Side-chain choices for a minibinder against a Pseudomonas immunity protein

The chemical problem at this site is to cover exposed leucine, methionine and alanine side chains while accommodating the glutamines and aspartates among them. They lie on a mostly helical face of the Immunity protein 30 domain-containing protein from Pseudomonas. All structures and binding effects here were predicted by a model, and none should be taken as an experimental result.

Target: MDQAIFEQWKIQLELLDRYENQADCQMFLAMVEAVTHCLSDDVIDVLLGTFGNAHDHGVQESVMRVLDQAPPQRYAARLAAGFEALMEASSEREWPLILLGRLFNSNDDSGAAALLEQVAKGDVLHAFLRSDGFLEEYPQAEVLLPRYGL

Starting 64-residue binder: GIELLETKVEITEKGISATLVIEEDGEVKEVTVPPHNYSEFFTEFMKYRNNVELLVAAARRLSQ

Predicted structure:
Amino acid sequence: MDQAIFEQWKIQLELLDRYENQADCQMFLAMVEAVTHCLSDDVIDVLLGTFGNAHDHGVQESVMRVLDQAPPQRYAARLAAGFEALMEASSEREWPLILLGRLFNSNDDSGAAALLEQVAKGDVLHAFLRSDGFLEEYPQAEVLLPRYGL
Amino acid sequence: GIELLETKVEITEKGISATLVIEEDGEVKEVTVPPHNYSEFFTEFMKYRNNVELLVAAARRLSQ
């Protein structure tokens, strides 16, 4: 995506009141879907930045469906890099667990591996992956984490 | 009046485009905004999003 187009897309997306205005919600969803084939690091960062504590009325599920079109390695790298900010922005929601689940729900370990290669020992993400809540949902992580020294 | 049923936006190397699916006088119609630069798309089309009749009029104007 051209840099000038990306910057305007980001500015206009951030101006939309997707939860309180129906026309803005409609345009938000159209703008998010428009980047399905342009999921660069910067675009993924913007989309991950849309998750917070507000009641989303299903809007964020559409954002997740678009994020699912990203190469898993790219998604994993951006999720890991922004994970602390995501935890802070969504402290009253389960978005961190859900977004990690997009990598850990596959029938093979490739999504999980892509994430675990990005984890820094002792950071917020590492602590989250070892939490009882995460391991109850994704028990395969108990086997996988030691393979990465985590 | 006019009822907006769906909005699709595409971003390509040629610019930003949109397709509006509307219902007008009982008929379902499509209005296509061909690729425009980002400034024209956002200032001349998207600013009307809260008024379907103005949005459709802008789309028709930009499609010419």
């Amino acid at each position: 995506m051209d840099q000038a187009i990306f910057e305007q897309w980001k500015i206009q997306l951030e101006l939309l009141d997707r939860y309180e205005n129906q026309a803005d919600c409609q345009m938000f969803l159209a703008m998010v879907e428009a980047v399905t084939h342009c999921l660069s690091d910067d675009v993924i960062d913007v989309l991950l930045g849309t998750f917070g504590n507000a009641h989303d009325h299903g809007v964020q599920e559409s954002v997740m469906r678009v994020l699912d079109q990203a190469p898993p390695q790219r998604y994993a790298a951006r999720l890991a890099a922004g994970f602390e900010a995501l935890m802070e922005a969504s402290s009253e929601r389960e978005w961190p667990l859900i977004l990690l689940g997009r990598l850990f729900n596959s029938n093979d370990d490739s999504g999980a591996a892509a994430l675990l290669e990005q984890v820094a020992k002792g950071d917020v993400l590492h602590a989250f992956l070892r939490s009882d809540g995460f391991l109850e949902e994704y028990p395969q992580a108990e086997v996988l984490l030691p393979r990465y020294g985590l | 009046g006019i009822e907006l049923l769906e909005t699709k936006v595409e971003i390509t190397e040629k610019g930003i485009s949109a397709t509006l699916v509307i219902e007008e006088d009982g008929e379902v119609k499509e209005v296509t905004v061909p690729p425009h630069n980002y400034s024209e798309f956002f200032t001349e089309f998207m600013k009307y999003r809260n008024n379907v009749e103005l949005l459709v009029a802008a789309a028709r104007r930009l499609s010419q």

The binder initially used Thr7, Val9 and Ile11 on its first strand, Tyr38, Phe42 and Met46 on its first helix, and Arg49 and Asn50 in the following loop. Each variant was made from, and compared with, the best design so far, called the incumbent.

The first variant, p.Phe42Asn, was predicted to impair binding. The helix's phenylalanine had rested against target Gln8, Gln12 and Met31, whereas with asparagine the binder could not be placed reliably. A small polar amide probably could not replace the ring's broad nonpolar surface.

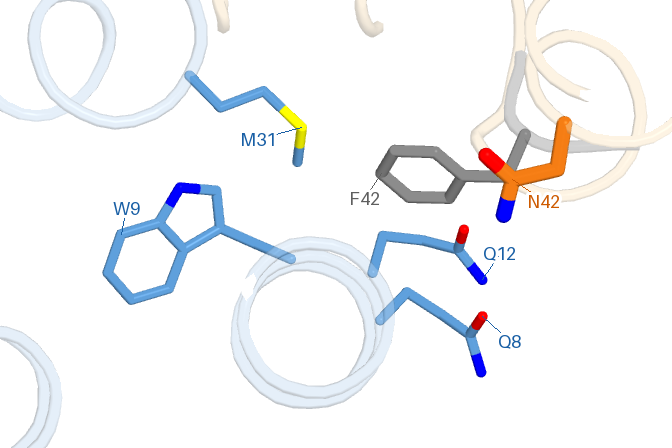
Binder p.Phe42Asn near target Gln8, Trp9, Gln12 and Met31, with the old side chain gray, the new one orange and target residues blue. In every panel, a dashed line is a polar contact in that particular model; the text goes by what most predictions agree on, which may be fewer bonds.

With p.Arg49Met, predicted affinity fell sharply. This loop arginine had lain along target Leu16 and Met27 and formed a salt bridge with Asp24. Methionine left the binding arrangement uncertain. It offers a long, flexible chain but no charge, which suggests that the charged tip mattered.

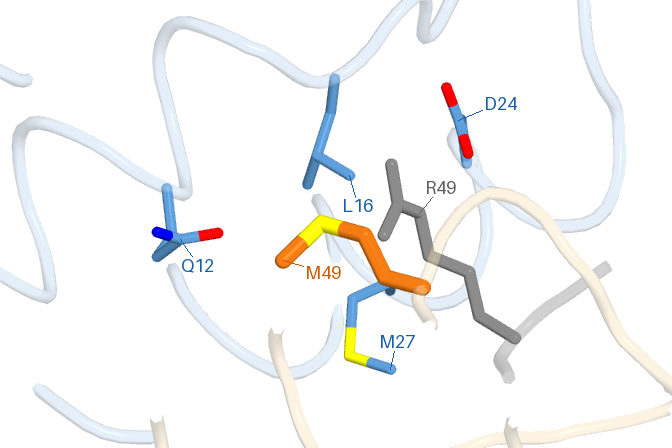
Binder p.Arg49Met near target Gln12, Leu16, Asp24 and Met27.

The strand substitution p.Leu5Asn came out ahead in the prediction and became the incumbent. Leucine had made no consistent target contact, and asparagine only grazed target Gln26, but the whole binder shifted. Binder Thr7 gained target Gln26, Val9 traded Ala34 for Met27, Tyr38 traded Ile5 for Trp9, and Met46 left Leu16. The benefit may have come from this repositioning, as the asparagine's own contact explained little.

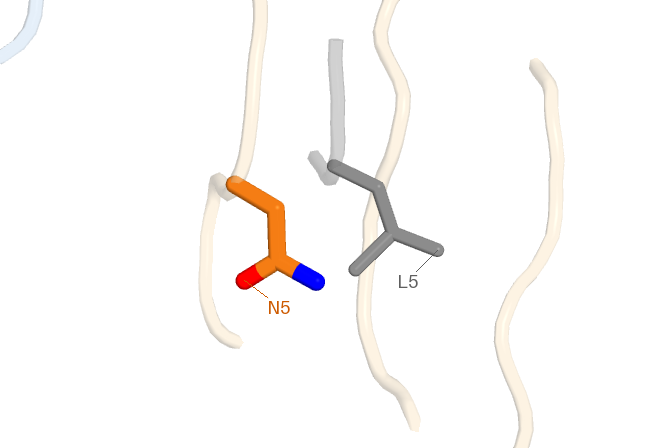
Binder p.Leu5Asn, with no target residue close enough to draw.

Further along the strand, p.Ile11Glu was predicted to boost binding greatly and was carried forward. Isoleucine had touched target Trp9 and Ala34, while glutamate lay against Met1. Binder Thr7 gained a hydrogen bond to target Gln26, Val9 regained Ala34, and Ile16 reached Ile5. Binder Val9 and Phe41 lost target Met27, and Tyr38 lost Trp9. Glutamate formed no salt bridge, so a better seating of the strand is a plausible, unproven explanation.

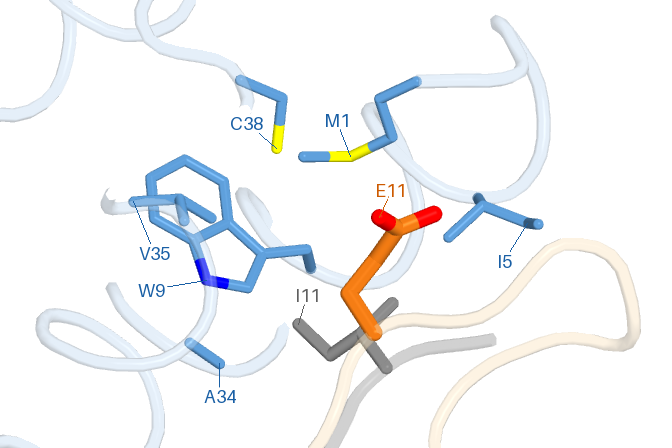
Binder p.Ile11Glu near target Met1, Ile5, Trp9, Ala34, Val35 and Cys38.

Next door, p.Glu10Met left predicted affinity about the same and was not kept. Both side chains merely brushed target Ala34. The hydrogen bond from binder Thr7 to target Gln26 disappeared at no evident cost.

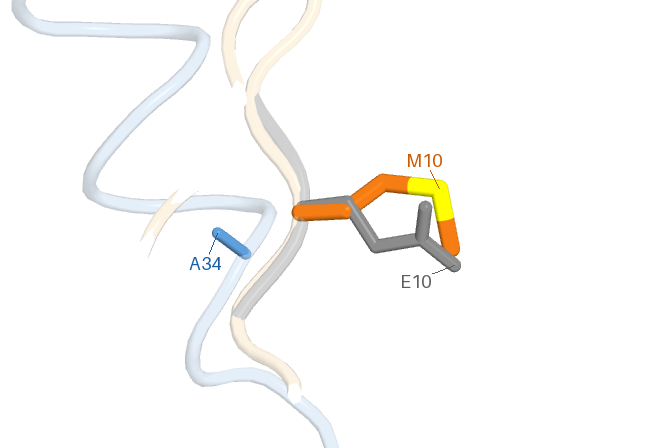
Binder p.Glu10Met beside target Ala34.

For p.Phe42Ser, the predicted effect was negative. The ring by then contacted target Gln12 and Leu16. Serine retained only Gln12, and binder Tyr38 lost its packing against that glutamine. Like asparagine, serine was probably too small and polar to cover this patch.

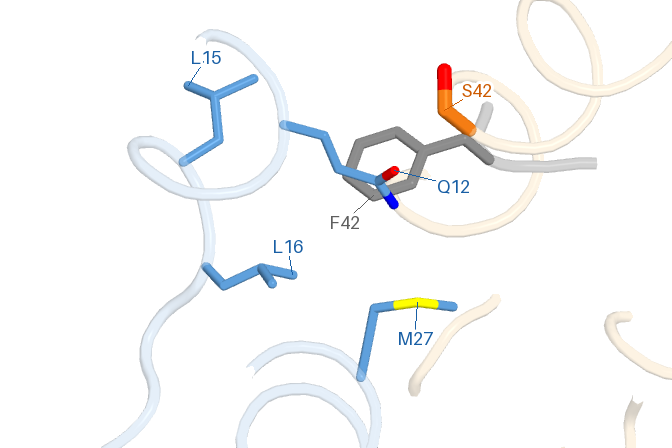
Binder p.Phe42Ser near target Gln12, Leu15, Leu16 and Met27.

The variant p.Val9Phe came out far behind in the prediction. Valine had nestled against target Ala30, Met31 and Ala34, and phenylalanine exchanged Ala34 for Met27. Binder Thr7 lost its hydrogen bond to target Gln26, and Ile16 lost Trp9. Alanines let a neighboring strand approach closely, and the bulky ring likely disturbed that fit.

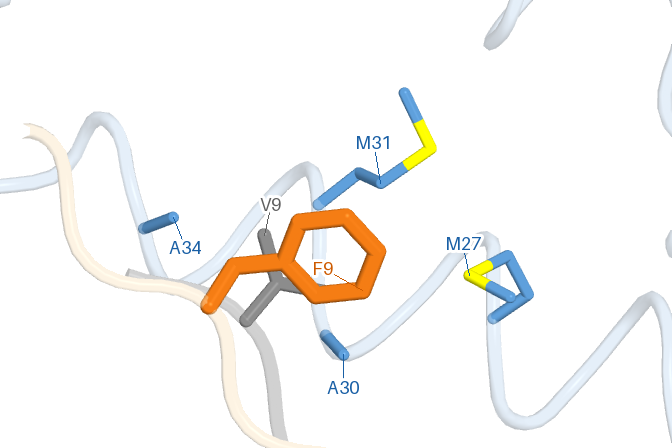
Binder p.Val9Phe near target Met27, Ala30, Met31 and Ala34.

Predicted binding was essentially unchanged by p.Ser39Pro, so the incumbent stood. Both residues only skimmed target Gln8. Proline is often tolerated near the start of a helix, as it apparently was here.

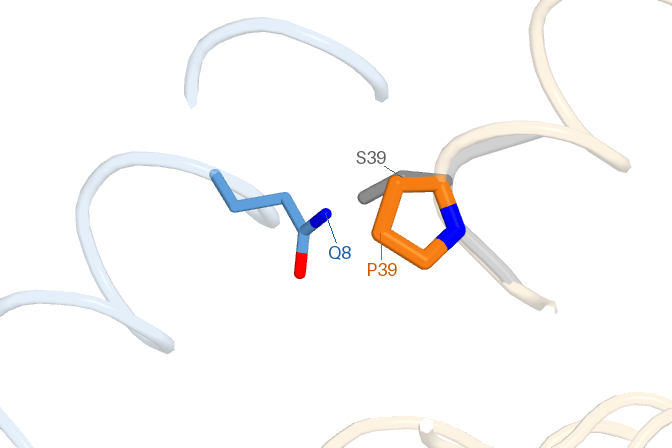
Binder p.Ser39Pro beside target Gln8.

Predicted affinity fell with p.Val9Leu, though less than with phenylalanine. Leucine likewise kept target Ala30 and Met31 and swapped Ala34 for Met27. The Thr7 hydrogen bond was lost, as were the contacts of binder Glu11 with target Met1 and binder Met46 with target Leu15. Even one extra carbon seemed too much, and valine's branching next to the backbone may also have suited the strand better.

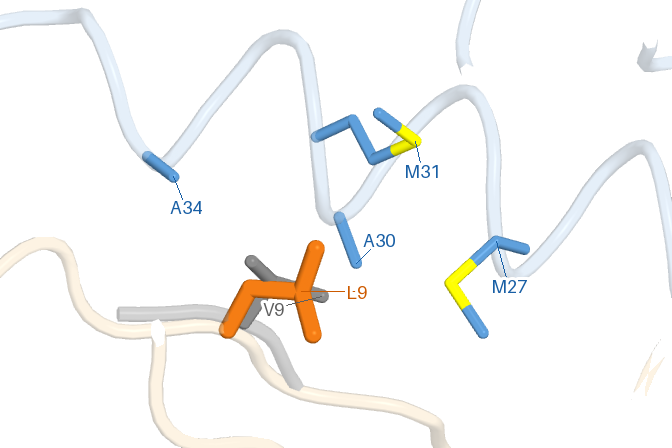
Binder p.Val9Leu near target Met27, Ala30, Met31 and Ala34.

The predicted effect of p.Asn5Asp was neutral, and asparagine stayed. Either residue made only glancing contact with target Gln26, so the added charge apparently had little to interact with.

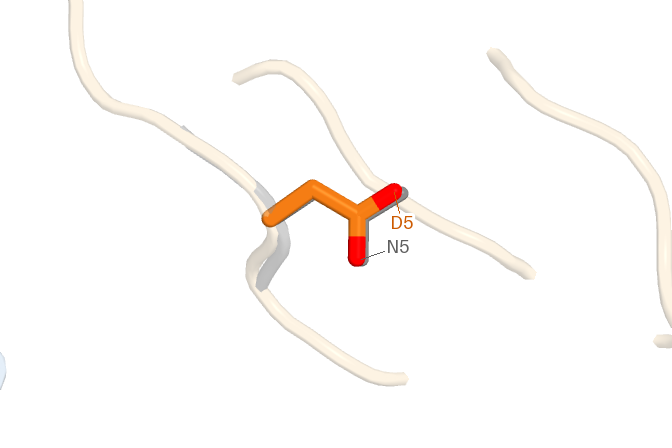
Binder p.Asn5Asp, with no target residue within drawing range.

The combination p.Thr7Ile + p.Tyr38Phe + p.Met46Arg was predicted to improve binding and became the incumbent. Isoleucine gave up threonine's hydrogen bond to target Gln26 but kept the packing against Gln26 and Met27 and added Ala30. Phenylalanine stayed against target Gln12, losing tyrosine's hydrogen bond to it and the contact with Gln8. Where methionine had leaned on target Leu15, arginine hydrogen-bonded to that residue's backbone and formed a salt bridge with Asp24. Binder Phe42 also gained target Leu15 and Arg49 gained Asn21, while Phe45 lost Leu16. This variant alone could not show which substitution helped.

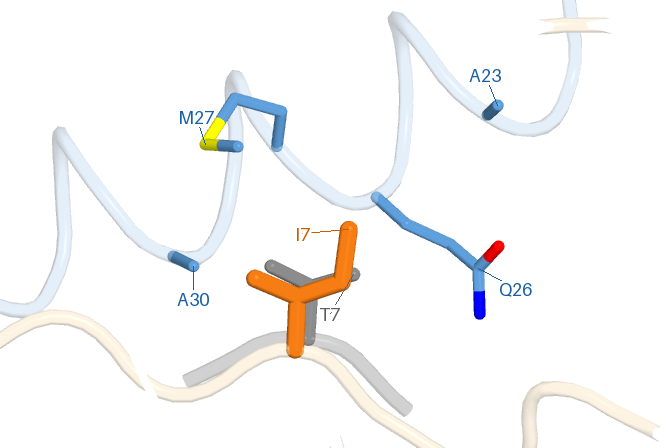
Binder p.Thr7Ile near target Ala23, Gln26, Met27 and Ala30.

In the loop after the first strand, p.Glu13Asp made no real difference to predicted binding and was dropped. Both acidic side chains sat at the fringe of target Ile5, where length seemed unimportant.

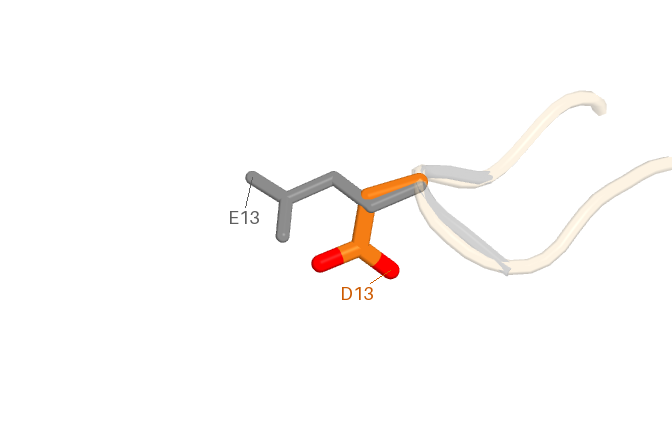
Binder p.Glu13Asp, with no target residue near enough to show.

The reversion p.Arg46Met came out level in the prediction, so arginine remained. Its salt bridge and backbone hydrogen bond gave way to faint contacts with target Leu15, Leu16 and Asp24, while binder Phe45 recovered Leu16. Those polar bonds thus appeared dispensable, pointing to Ile7, Phe38 or both as the likelier source of the earlier gain.

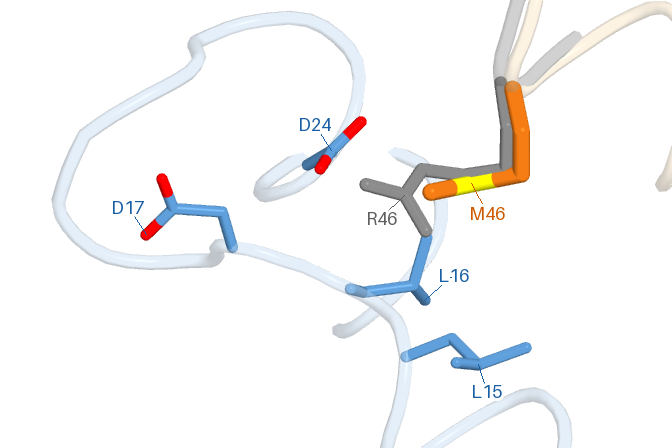
Binder p.Arg46Met near target Leu15, Leu16, Asp17 and Asp24.

Together, p.Val9Phe + p.Gly15Tyr + p.Phe42Tyr were predicted to diminish binding severely. Binder Val9 had fitted against target Ala30, Met31 and Ala34, the loop's Gly15 had lightly met Ile5, and Phe42 had covered Gln12, Leu15 and Leu16. No dependable arrangement emerged for the variant. Phe9 had already carried a large predicted penalty alone, so neither tyrosine could be judged.

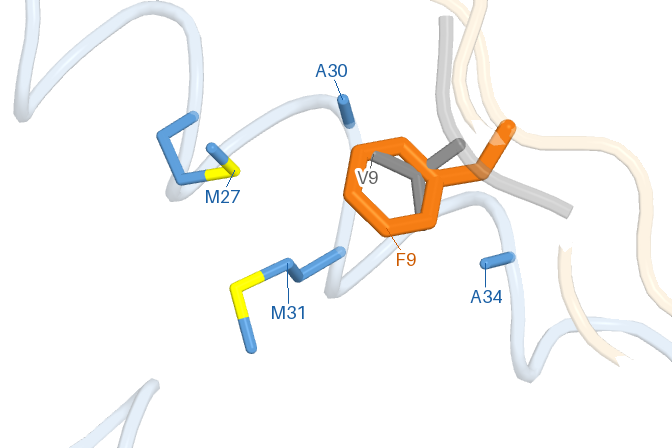
Binder p.Val9Phe, one of the combined substitutions, near target Met27, Ala30, Met31 and Ala34.

With p.Lys14Phe, predicted affinity held steady, and lysine was retained. Both residues hardly reached target Ile5 from this loop, so the ring presumably found little to bury.

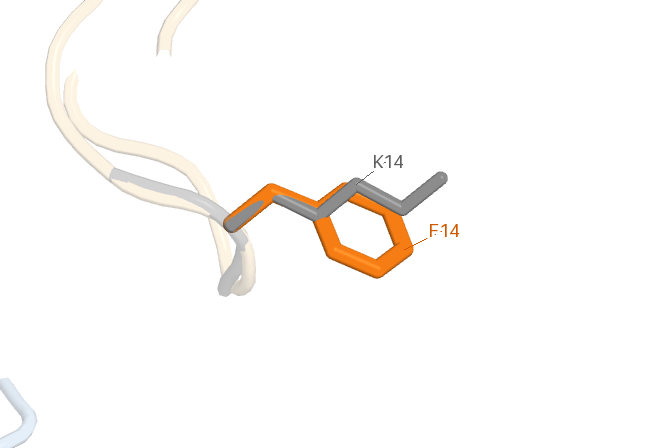
Binder p.Lys14Phe, with no target residue close enough to appear.

On the helix, p.Phe41Tyr had no appreciable predicted effect and was set aside. Either ring just brushed target Met27, and the hydroxyl found no target partner. Binder Phe45 lost contact with target Asp24 without an apparent penalty.

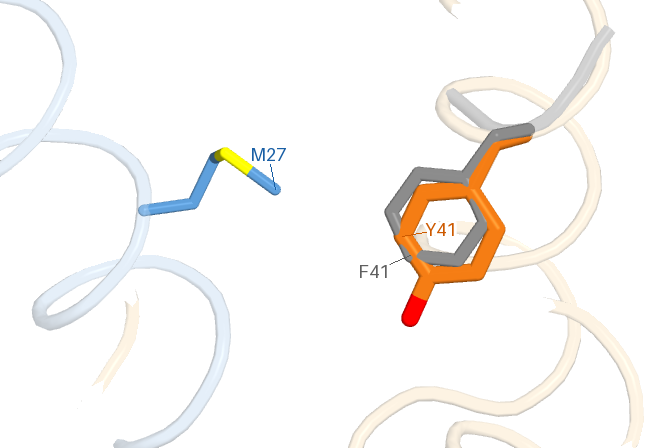
Binder p.Phe41Tyr beside target Met27.

The variant p.Glu10Phe tied with the incumbent in the prediction and was not adopted. Like glutamate and methionine, phenylalanine scarcely met target Ala34. Side chains alternate direction along a strand, so this one probably faced away from the surface that binder Val9 engaged.

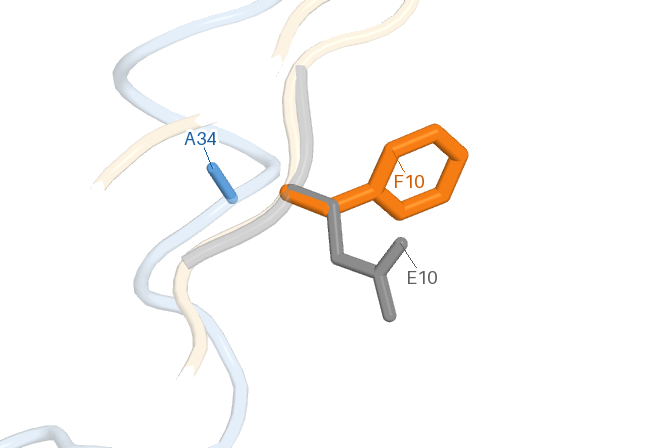
Binder p.Glu10Phe beside target Ala34.

The best design therefore carried p.Leu5Asn + p.Thr7Ile + p.Ile11Glu + p.Tyr38Phe + p.Met46Arg. It came out far ahead of the start in predicted binding, with a confidently modelled interface.

Final binder: GIELNEIKVEETEKGISATLVIEEDGEVKEVTVPPHNFSEFFTEFRKYRNNVELLVAAARRLSQ

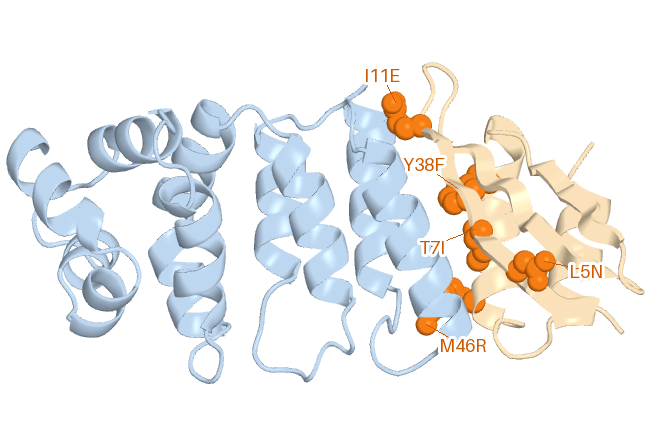
The final complex, with the target pale blue, the binder pale orange and side chains that differ from the start shown as orange spheres.

The predictions favored a compact hydrophobic residue, valine, at binder position 9 against target Ala30, Met31 and Ala34, a large nonpolar ring at 42 over Gln12, Leu15 and Leu16, and arginine at 49, which ended up paired with Asp17 and Asp24. They also favored glutamate over isoleucine at 11, asparagine or aspartate at 5, and Ile7 with Phe38, a pair never tested separately. Binder Ile16 against target Ile5, Gln8 and Trp9, Phe45 against Ala23, Asp24 and Met27, and Asn50 hydrogen-bonded to Asn21 also contributed contacts but were never varied.

Position 46 accepted arginine or methionine, and the substitutions tried at 10, 13, 14, 39 and 41 changed little, even though Ser39 hydrogen-bonded to target Gln8 in the final model. The predictions argued against enlarging Val9, putting a small polar residue at 42, or removing the positive charge at 49.